A histidine on one strand of the target, a 2Fe-2S ferredoxin-type domain-containing protein from Bacillaceae, meets three aromatic side chains of the starting nanobody. From there the site extends across loops and short helices. All structures here are computed, and each effect on binding is a prediction from the modelled interface rather than a measurement.

Target: MAHVIFIGENDRTYTIHIKEGHTILRAARQGHVPLRHKCGGRASCTTCKVNIADQSQISEPNHKEHYKLGDANISSGMRLSCQTKVYGHVTAHIPQDPYRARINALLKQQQEDH

Starting nanobody: QVQLVESGGGLVQAGGSLRLSCAASGRTSSISSMAWFRQAPGKEREFVAAVYSNGGIYYADSVKGRFTISRDNAKNTVFLQMNSLKPEDTAVYYCAALVFDRSGRYYRARHYWGQGTQVTVSS

Computed backbone of the complex, before any changes:
């Protein structure tokens, strides 16, 4: 049995148990974790990105991930959750949504102006 | 081939602070991320904090707001500033580095770990 710990926005933590060989995205959907996946897991987009510091219990980056993310993103520890299979215990970090990051940056600037 | 050496652990009273350091040496140019994990006696090793080469920084829920991770890329050193320490923070803290080796078309993730440094928080 494998499990995925998601760390999302506002440091919310989700712990989801799944069968080995299932994807990180499948775990997120099973646990109702807010993780974008515009293409439904077909690797035709890059919205299901996660960062993973310990990749010892997941599949290695595949050619779809290489093509969509590029060397720089893969080398920084980024994965496509729809393409990443889990075989043990893994912690996945959900990057902040670009739209919400813009809103939070504006709110932070407004707060500092006070 | 990356070697990681942690330092800065010790005994501290609850509410106190410690600053851990992790220095990387060897083939450090391809380190993609550095992270801290901890393991208390009888428990599984758990994630604490990570900093990725793309600038992403993440914390475990249990340490958010109290711990701060930072990285000095020029010296390949990562730090963990631990404030407002609690007895439940008592553990061996391990530094970890993720390195990707590319051979032809394939990436292979390599994981390197330090020996660990003991942090003990007395009540």
């Amino acid at each position: 049995m494998a499990h995925v710990i998601f760390i999302g926005e506002n440091d919310r933590t989700y712990t989801i148990h799944i069968k080995e060989g299932h994807t990180i995205l499948r775990a997120a959907r099973q646990g109702h974790v807010p993780l974008r996946h515009k293409c439904g897991g077909r690797a035709s987009c890059t919205t299901c990105k996660v960062n993973i510091a310990d990749q010892s219990q997941i599949s290695e980056p595949n050619h779809k991930e290489h093509y969509k993310l590029g060397d720089a993103n893969i080398s920084s520890g980024m994965r496509l959750s729809c393409q990443t299979k889990v075989y043990g215990h893994v912690t996945a970090h959900i990057p902040q949504d670009p739209y919400r990051a813009r809103i939070n940056a504006l709110l932070k600037q407004q707060q500092e102006d006070h | 081939q990356v070697q990681l050496v942690e330092s800065g652990g010790g005994l501290v009273q609850a509410g106190g602070s410690l600053r851990l350091s992790c220095a990387a040496s060897g083939r450090t140019s391809s380190i993609s991320s550095m992270a801290w994990f901890r393991q208390a006696p009888g428990k599984e090793r758990e994630f604490v904090a990570a900093v990725y080469s793309n600038g992403g920084i993440y914390y475990a829920d249990s340490v958010k707001g109290r711990f701060t991770i930072s990285r000095d890329n020029a010296k390949n050193t990562v730090f963990l500033q631990m404030n407002s320490l609690k007895p439940e923070d008592t553990a061996v803290y391990y530094c970890a580095a993720l390195v990707f080796d590319r051979s032809g078309r394939y990436y292979r993730a390599r994981h390197y770990w330090g020996q660990g440094t003991q942090v003990t928080v007395s009540s």

Numbering is sequential along each chain, with no antibody scheme. Every substitution is in the nanobody, and each step is compared with the template, the best design so far.

## Step 1: CDR2

Does Y58H give the target a stronger partner than the template?

Result: No, a far weaker one is predicted, and the template stays. Binder Y58 hydrogen-bonds to target N51 and lies against target H93. Histidine yields no reliable complex, perhaps because its shorter side chain cannot span both.

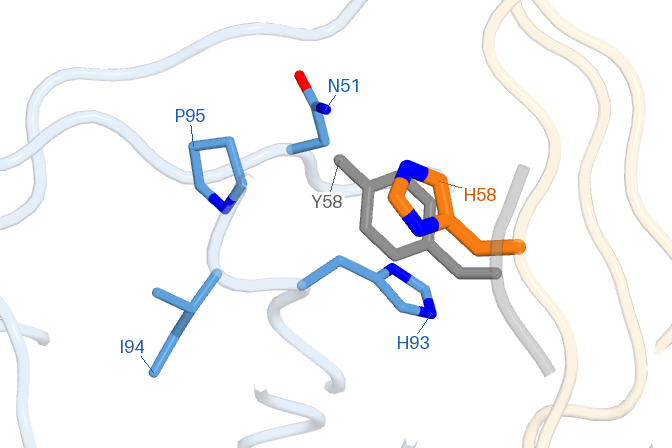
Y58H near target N51 and H93, with the old side chain gray, the new one orange and target residues blue. These views use one predicted model apiece and draw its polar contacts as dashes; the text goes by what most predictions agree on, which may be fewer bonds.

## Step 2: CDR1 and CDR3

Is S32Y+F100W likely to gain or lose affinity?

Result: A large loss is predicted, so both are dropped. Binder S32 hydrogen-bonds to the backbone of target S75, while binder F100 rests against target Q55, P61, I74 and S75. The variant has no dependable binding mode. Enlarging both residues may crowd this surface.

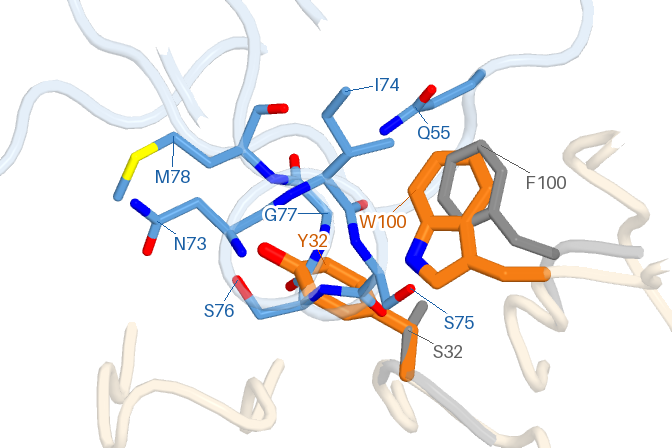
S32Y+F100W, overlaid on the template's pose, near target Q55, I74, S75 and S76.

## Step 3: CDR3

What does A109Y+H111R do to binding?

Result: Predicted binding becomes much weaker, and the template stands. Binder A109 grazes target Q55, and binder H111 hydrogen-bonds to the backbone of target Q55 and S56. With two larger side chains facing that loop, possibly too much bulk, the nanobody cannot be placed reliably.

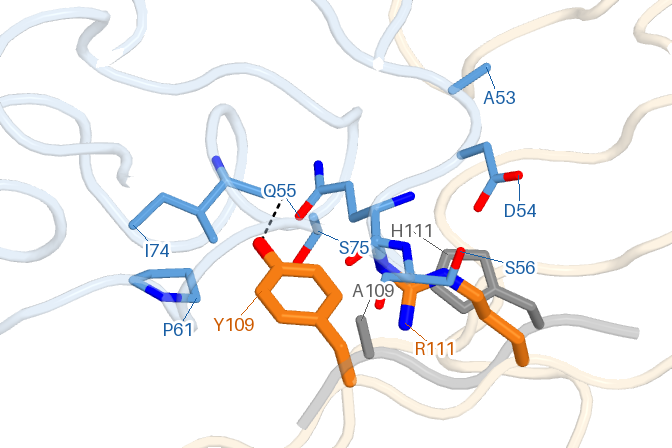
A109Y+H111R beside target D54, Q55 and S56.

## Step 4: CDR1 and CDR2

Will the target be bound less tightly after S32P+Y52I+S53G+N54Y?

Result: Yes, far less tightly by prediction, and none is kept. Binder Y52 hydrogen-bonds to target H93 and the backbone of target I52 and A53. Binder S32, N54 and, faintly, S53 meet the target's S75–S76 stretch. No convincing complex forms, plausibly because so many polar contacts are disturbed together.

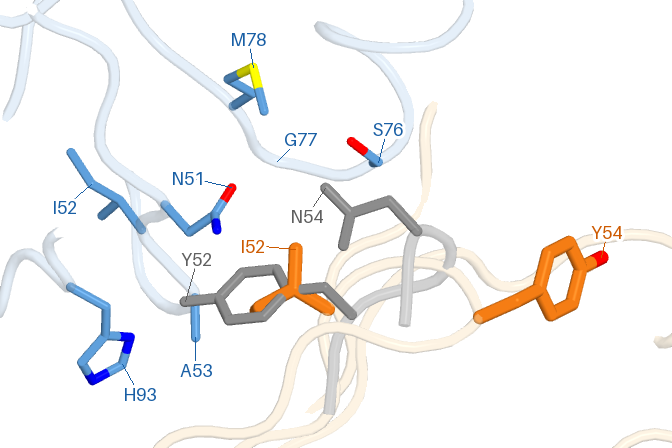
Y52I and N54Y, overlaid on the template's pose, near target N51, I52, A53 and S76.

## Step 5: CDR3

Does H111N make the nanobody a stronger partner?

Result: Yes, a much stronger one is predicted, and it becomes the template. The histidine bonds to the backbone of target Q55 and S56; the asparagine bonds to that of A53 and Q55, still touching target D54. A compact amide, able to donate and accept hydrogen bonds, seems to suit this loop.

Elsewhere, binder W113 reaches target D54, and binder Y52 bonds to the backbone of target N51. Target E60 trades its salt bridge with binder R108 for a bond to the backbone of binder A109.

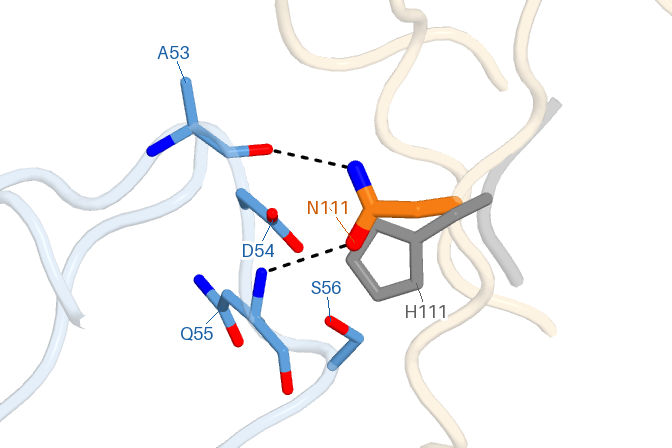
H111N beside target A53, D54, Q55 and S56.

## Step 6: CDR2

Should Y59Q gain or lose affinity?

Result: It is expected to lose affinity and is set aside. Binder Y59 skims target I7 and D11, whereas glutamine skims only I7. Binder F100 also loses target Q55. These small changes do not clearly explain the loss.

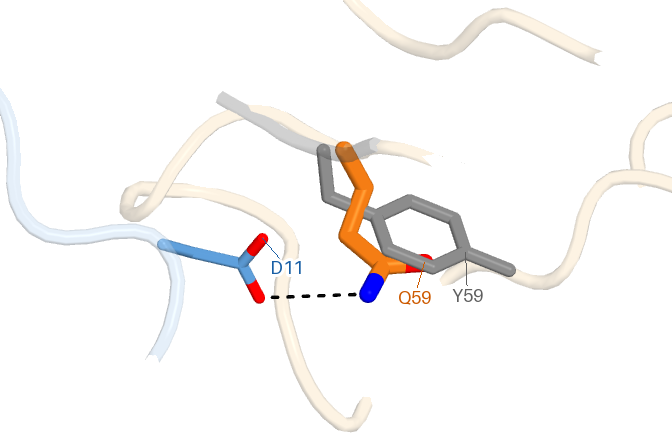
Y59Q near target D11.

## Step 7: CDR2

How does Y52S+Y59E affect binding?

Result: Computed binding weakens sharply, so the template holds. Binder Y52 lies along target N51, I52 and A53 and bonds to their backbone, which serine is probably too short to do. Glutamate at 59 also brings negative charge near target D11. No trustworthy complex emerges to separate these effects.

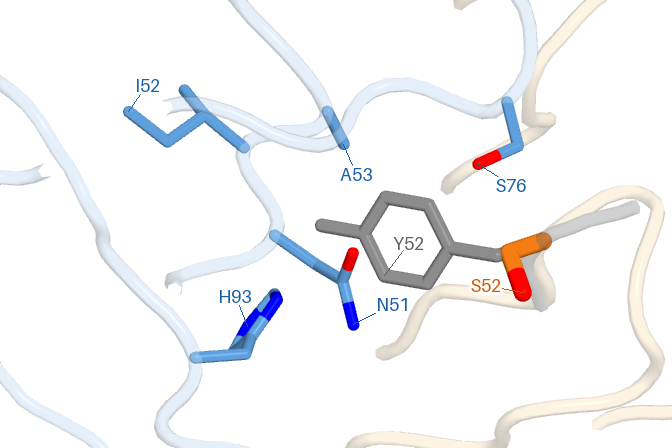
Y52S, overlaid on the template's pose, near target N51, I52, A53 and H93.

## Step 8: CDR2 and CDR3

Is the target held less tightly after Y58R+L98D+Y107M+N111I?

Result: Yes, much less tightly in the model, and all are discarded. Each replaces a contact residue: binder Y58 at target N51 and H93, L98 at target Q55, Y107 at target H66, D71 and I74, and N111 at the target's A53–Q55 loop. The variant finds no settled position. Isoleucine cannot make the amide's hydrogen bonds, though any of the four could be responsible.

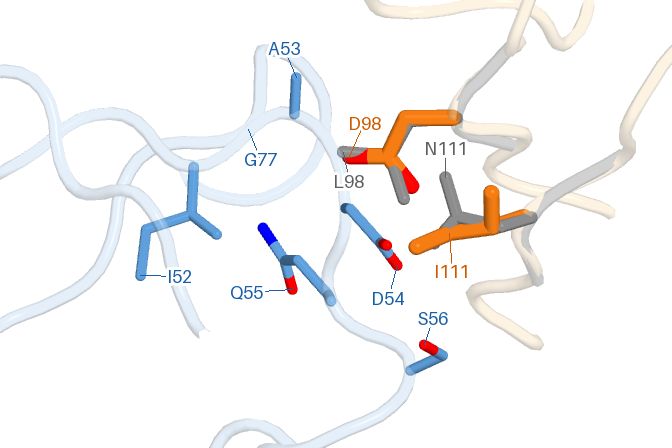
L98D and N111I, overlaid on the template's pose, near target A53, D54 and Q55.

## Step 9: CDR2 and CDR3

Does S53T+Y58T+R102K+Y106T give the target a stronger partner?

Result: No, a weaker one is predicted, and the template remains. Binder T58 keeps contact with target H93 but lacks the tyrosine's bond to target N51, and binder Y52 loses its bonds to target N51 and I52. That loosening may explain the decline. Binder K102 preserves the salt bridge with target D71, and contacts at binder 53 and 106 remain marginal or absent.

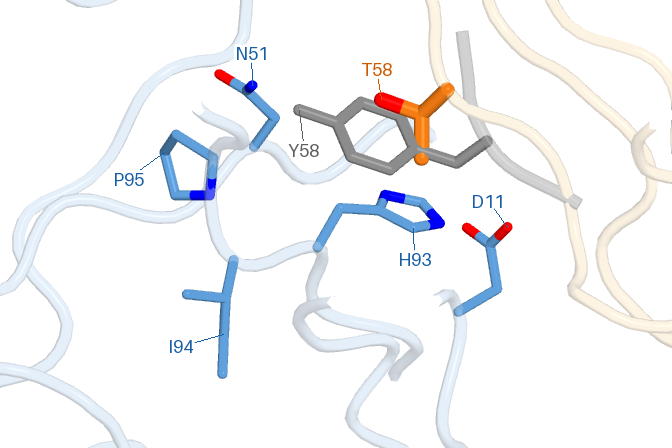
Y58T near target N51 and H93.

## Step 10: CDR1 and CDR3

Is affinity likely to rise or fall with S33R+F100L?

Result: A steep fall is predicted, so the pair is rejected. Binder S33 just reaches target A53, where a long arginine may not fit. Leucine removes the ring that meets target Q55, P61, I74 and S75. Without a credible complex, neither can be singled out.

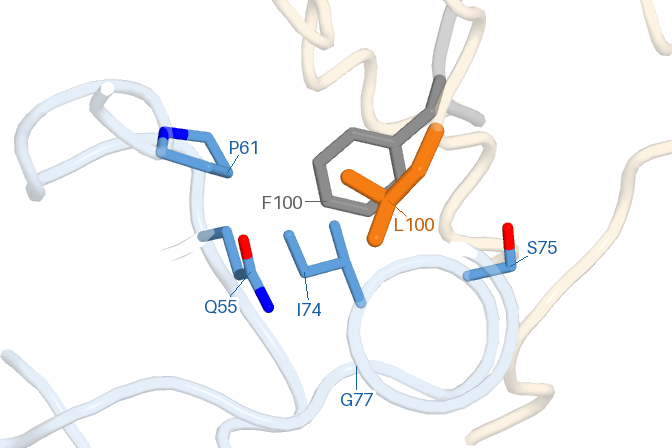
F100L near target Q55, P61, I74 and S75.

## Step 11: CDR3

What consequence does L98Y+Y106P+R110S+N111S have for binding?

Result: Predicted binding is about the same, and the template is retained. Binder S111 gives up the asparagine's backbone bonds, while binder Y98 meets target A53 and D54 instead of Q55. Binder 106 and 110 contribute little contact. New links, from binder R102 to target S75 and binder R105 to target E60, may offset losses at target I52, H89 and T91.

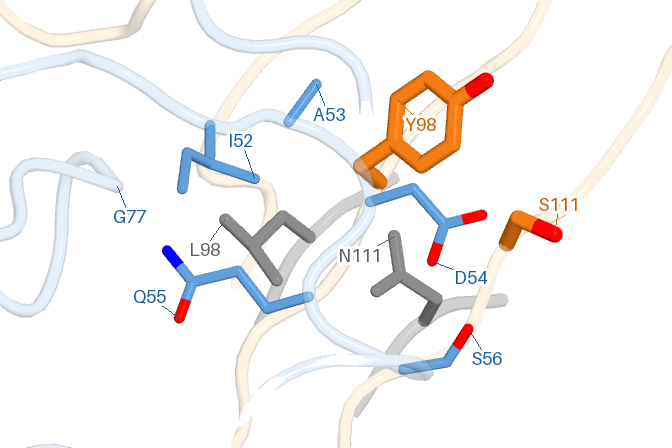
L98Y and N111S near target A53, D54 and Q55.

## Step 12: CDR2 and CDR3

Will Y59Q+F100L leave the target less tightly bound?

Result: No, tighter binding is predicted, and this becomes the template. Binder Q59 now hydrogen-bonds to target D11, which loses its salt bridge with binder K64. Binder L100 keeps target P61, I74 and S75, a largely nonpolar patch suited to leucine, while binder A109 takes up target Q55. Y59Q alone fares worse in step 6, so its value appears to depend on F100L.

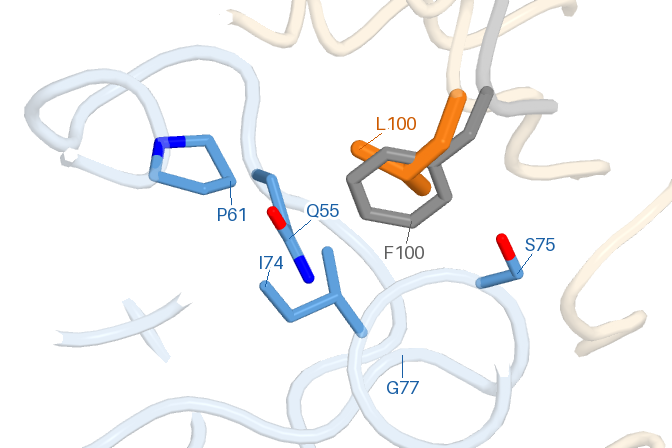
F100L beside target Q55, P61, I74 and S75.

## Step 13: CDR1 and CDR3

Is S32L+S33W+L98S+R108N a stronger partner than the template?

Result: No, it is predicted to be far weaker and goes no further. Two small binder serines, near target S75 and A53, become bulky. Binder 98 loses the leucine covering target A53 and Q55, while binder R108 has only slight contact with target E60 to lose. Crowding and lost packing could both explain why no reliable complex appears.

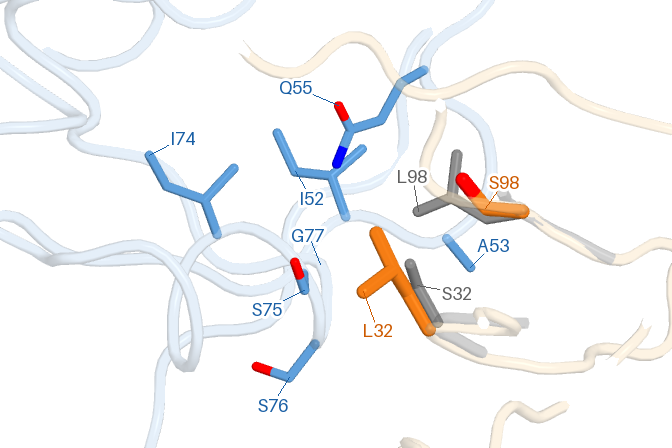
S32L and L98S, overlaid on the template's pose, near target A53, Q55, S75 and S76.

## Step 14: CDR2

Does Y58N stand to gain or lose affinity?

Result: A large loss is expected, leaving the template in place. As with histidine in step 1, replacing the tyrosine that spans target N51 and H93 leaves the binding mode uncertain. In these surroundings, a shorter polar side chain seems insufficient.

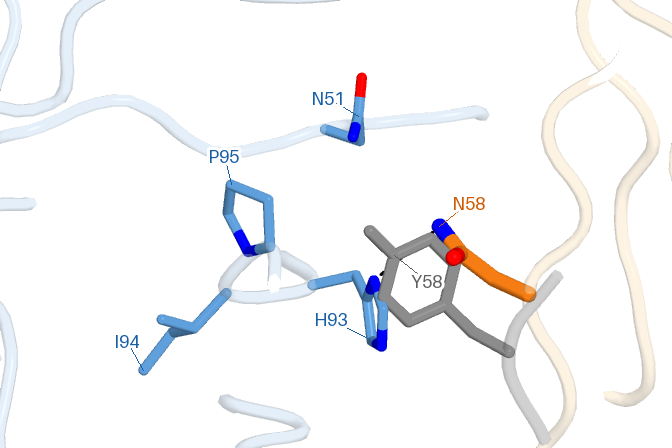
Y58N near target N51 and H93.

## Step 15: CDR1, CDR2 and CDR3

What happens to binding with S33A+G56V+Y58N+D101Y?

Result: Predicted binding becomes stronger, and all four enter the template. Binder A33 settles against target A53, a small nonpolar match. Binder V56 brushes target N51 and H93, and binder N58 touches H93 without bonding to N51. Binder Y101 makes no lasting contact, and binder Y52 loses its bonds to target N51 and I52.

Since Y58N alone fares badly, its companions evidently compensate. Valine may fill space the tyrosine leaves, but the contacts do not settle the cause.

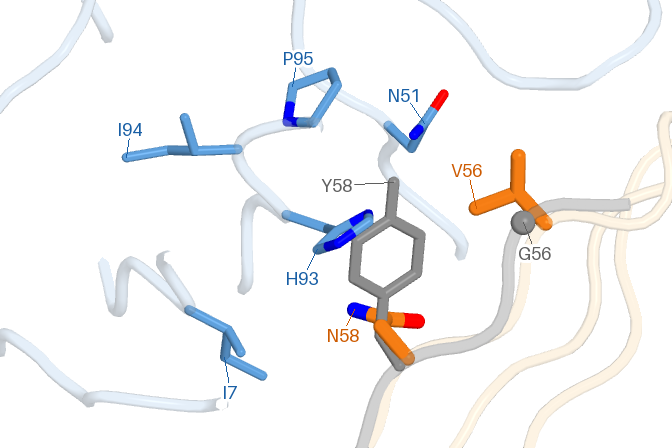
G56V and Y58N near target N51 and H93.

## Step 16: CDR3

Will the target be gripped less tightly after R108H+N111S?

Result: Yes, far less tightly by prediction, so neither is adopted. Binder H108 gains a hydrogen bond to target E60 and binder S111 one to target D54, but the asparagine's backbone bonds vanish. Binder L100 also leaves target P61, and binder Y107 loses its bond to target H66. N111S is tolerated in step 11, so its cost may depend on neighboring residues.

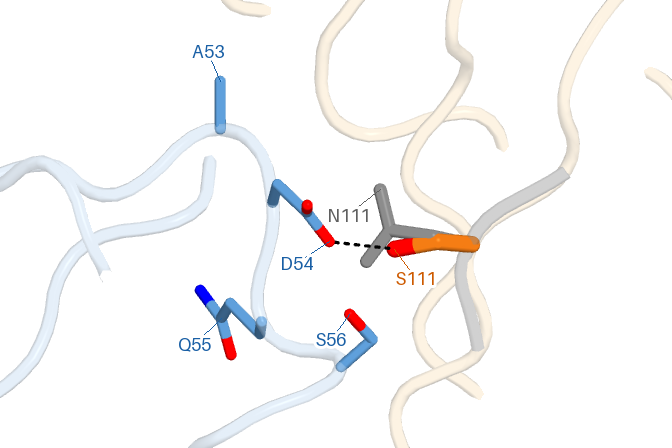
N111S beside target A53, D54 and Q55.

## Step 17: CDR3

Does Y107D+R108Y offer the target a stronger partner?

Result: No, a much weaker one is computed, and the template stays. Binder Y107 covers target P61, H66 and I74 and hydrogen-bonds to H66 and D71; binder R108 only grazes target E60. No dependable complex forms. Aspartate removes the ring and adds negative charge near target D71, a plausible cause.

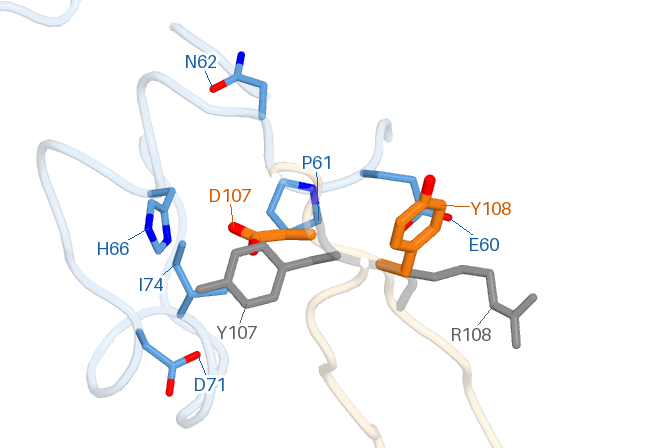
Y107D+R108Y, overlaid on the template's pose, near target E60, P61, H66, D71 and I74.

## Step 18: CDR1

Is S32D+A35G likely to gain or lose affinity?

Result: A heavy loss is predicted, and both are dropped. Binder S32 bonds to the backbone of target S75, and binder A35 lightly touches target A53. The variant cannot be placed with confidence. Aspartate lacks serine's hydrogen-bond donor, and glycine may loosen the binder's structure.

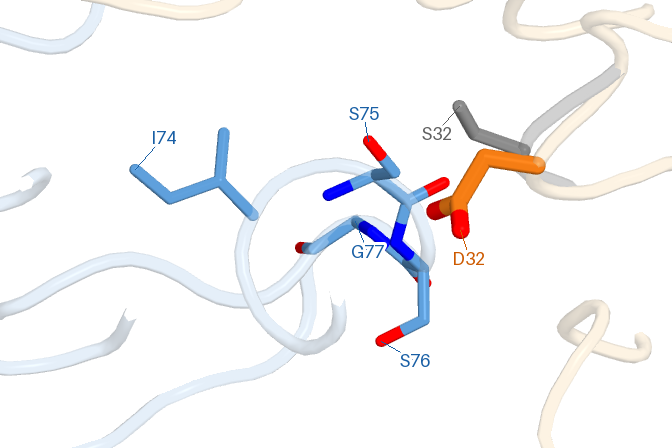
S32D, overlaid on the template's pose, near target S75 and S76.

## Step 19: CDR3

What effect does R105W+Y107I have on binding?

Result: Modelled binding becomes weaker, so the template is kept. Binder R105 lies along target H63, H66 and Y67 and hydrogen-bonds to Y67, whereas tryptophan makes no lasting contact. Binder I107 still meets target P61, H66 and I74 but cannot bond to H66 or D71. Nonpolar contact alone seems insufficient on these helices.

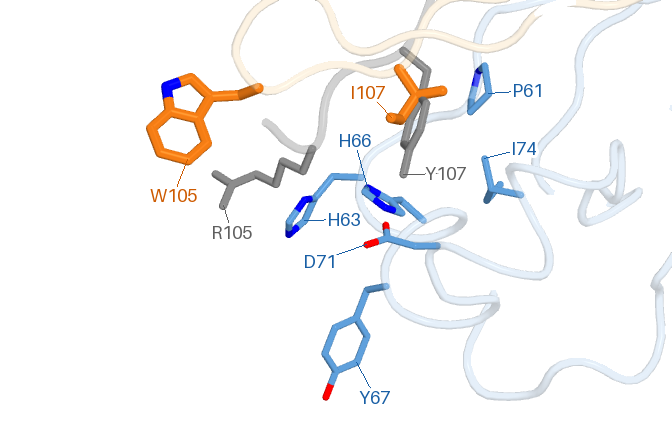
R105W+Y107I near target H63, H66, Y67, D71 and I74.

## What the target wants

The best design comes from step 15. It carries S33A+G56V+Y58N+Y59Q+F100L+D101Y+H111N and is predicted to bind far better than the start, with a confidently modelled interface.

Final nanobody: QVQLVESGGGLVQAGGSLRLSCAASGRTSSISAMAWFRQAPGKEREFVAAVYSNGVINQADSVKGRFTISRDNAKNTVFLQMNSLKPEDTAVYYCAALVLYRSGRYYRARNYWGQGTQVTVSS

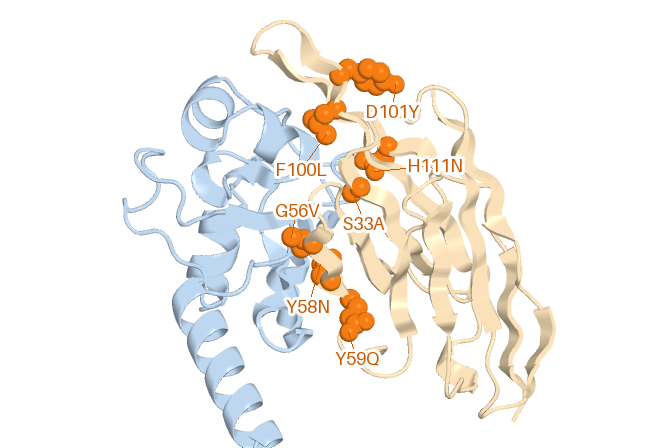
The final complex, with the target pale blue, the binder pale orange and side chains that differ from the start as orange spheres.

The predictions favor hydrogen bonds to the target's exposed backbone: a compact amide at binder 111 for target A53 and Q55, tyrosine at 52 along target N51–A53, and serine at 32 for target S75. Only the asparagine's benefit is isolated by a single substitution.

They also favor alanine at binder 33 and leucine at 98 against target A53, and leucine at 100 against target P61 and I74, paired with glutamine at 59 for target D11. The target's helices appear to want long side chains with polar tips: binder R102 and Y107 at target D71, and R105 at target Y67. Near target H93, binder 58 does best as tyrosine unless asparagine arrives with its step 15 companions.

The predictions argue against bulky residues at binder 32 and 33, acidic ones near target D11 or D71, and removing the tyrosines at 52 or 107, although all of these are tested only in combination.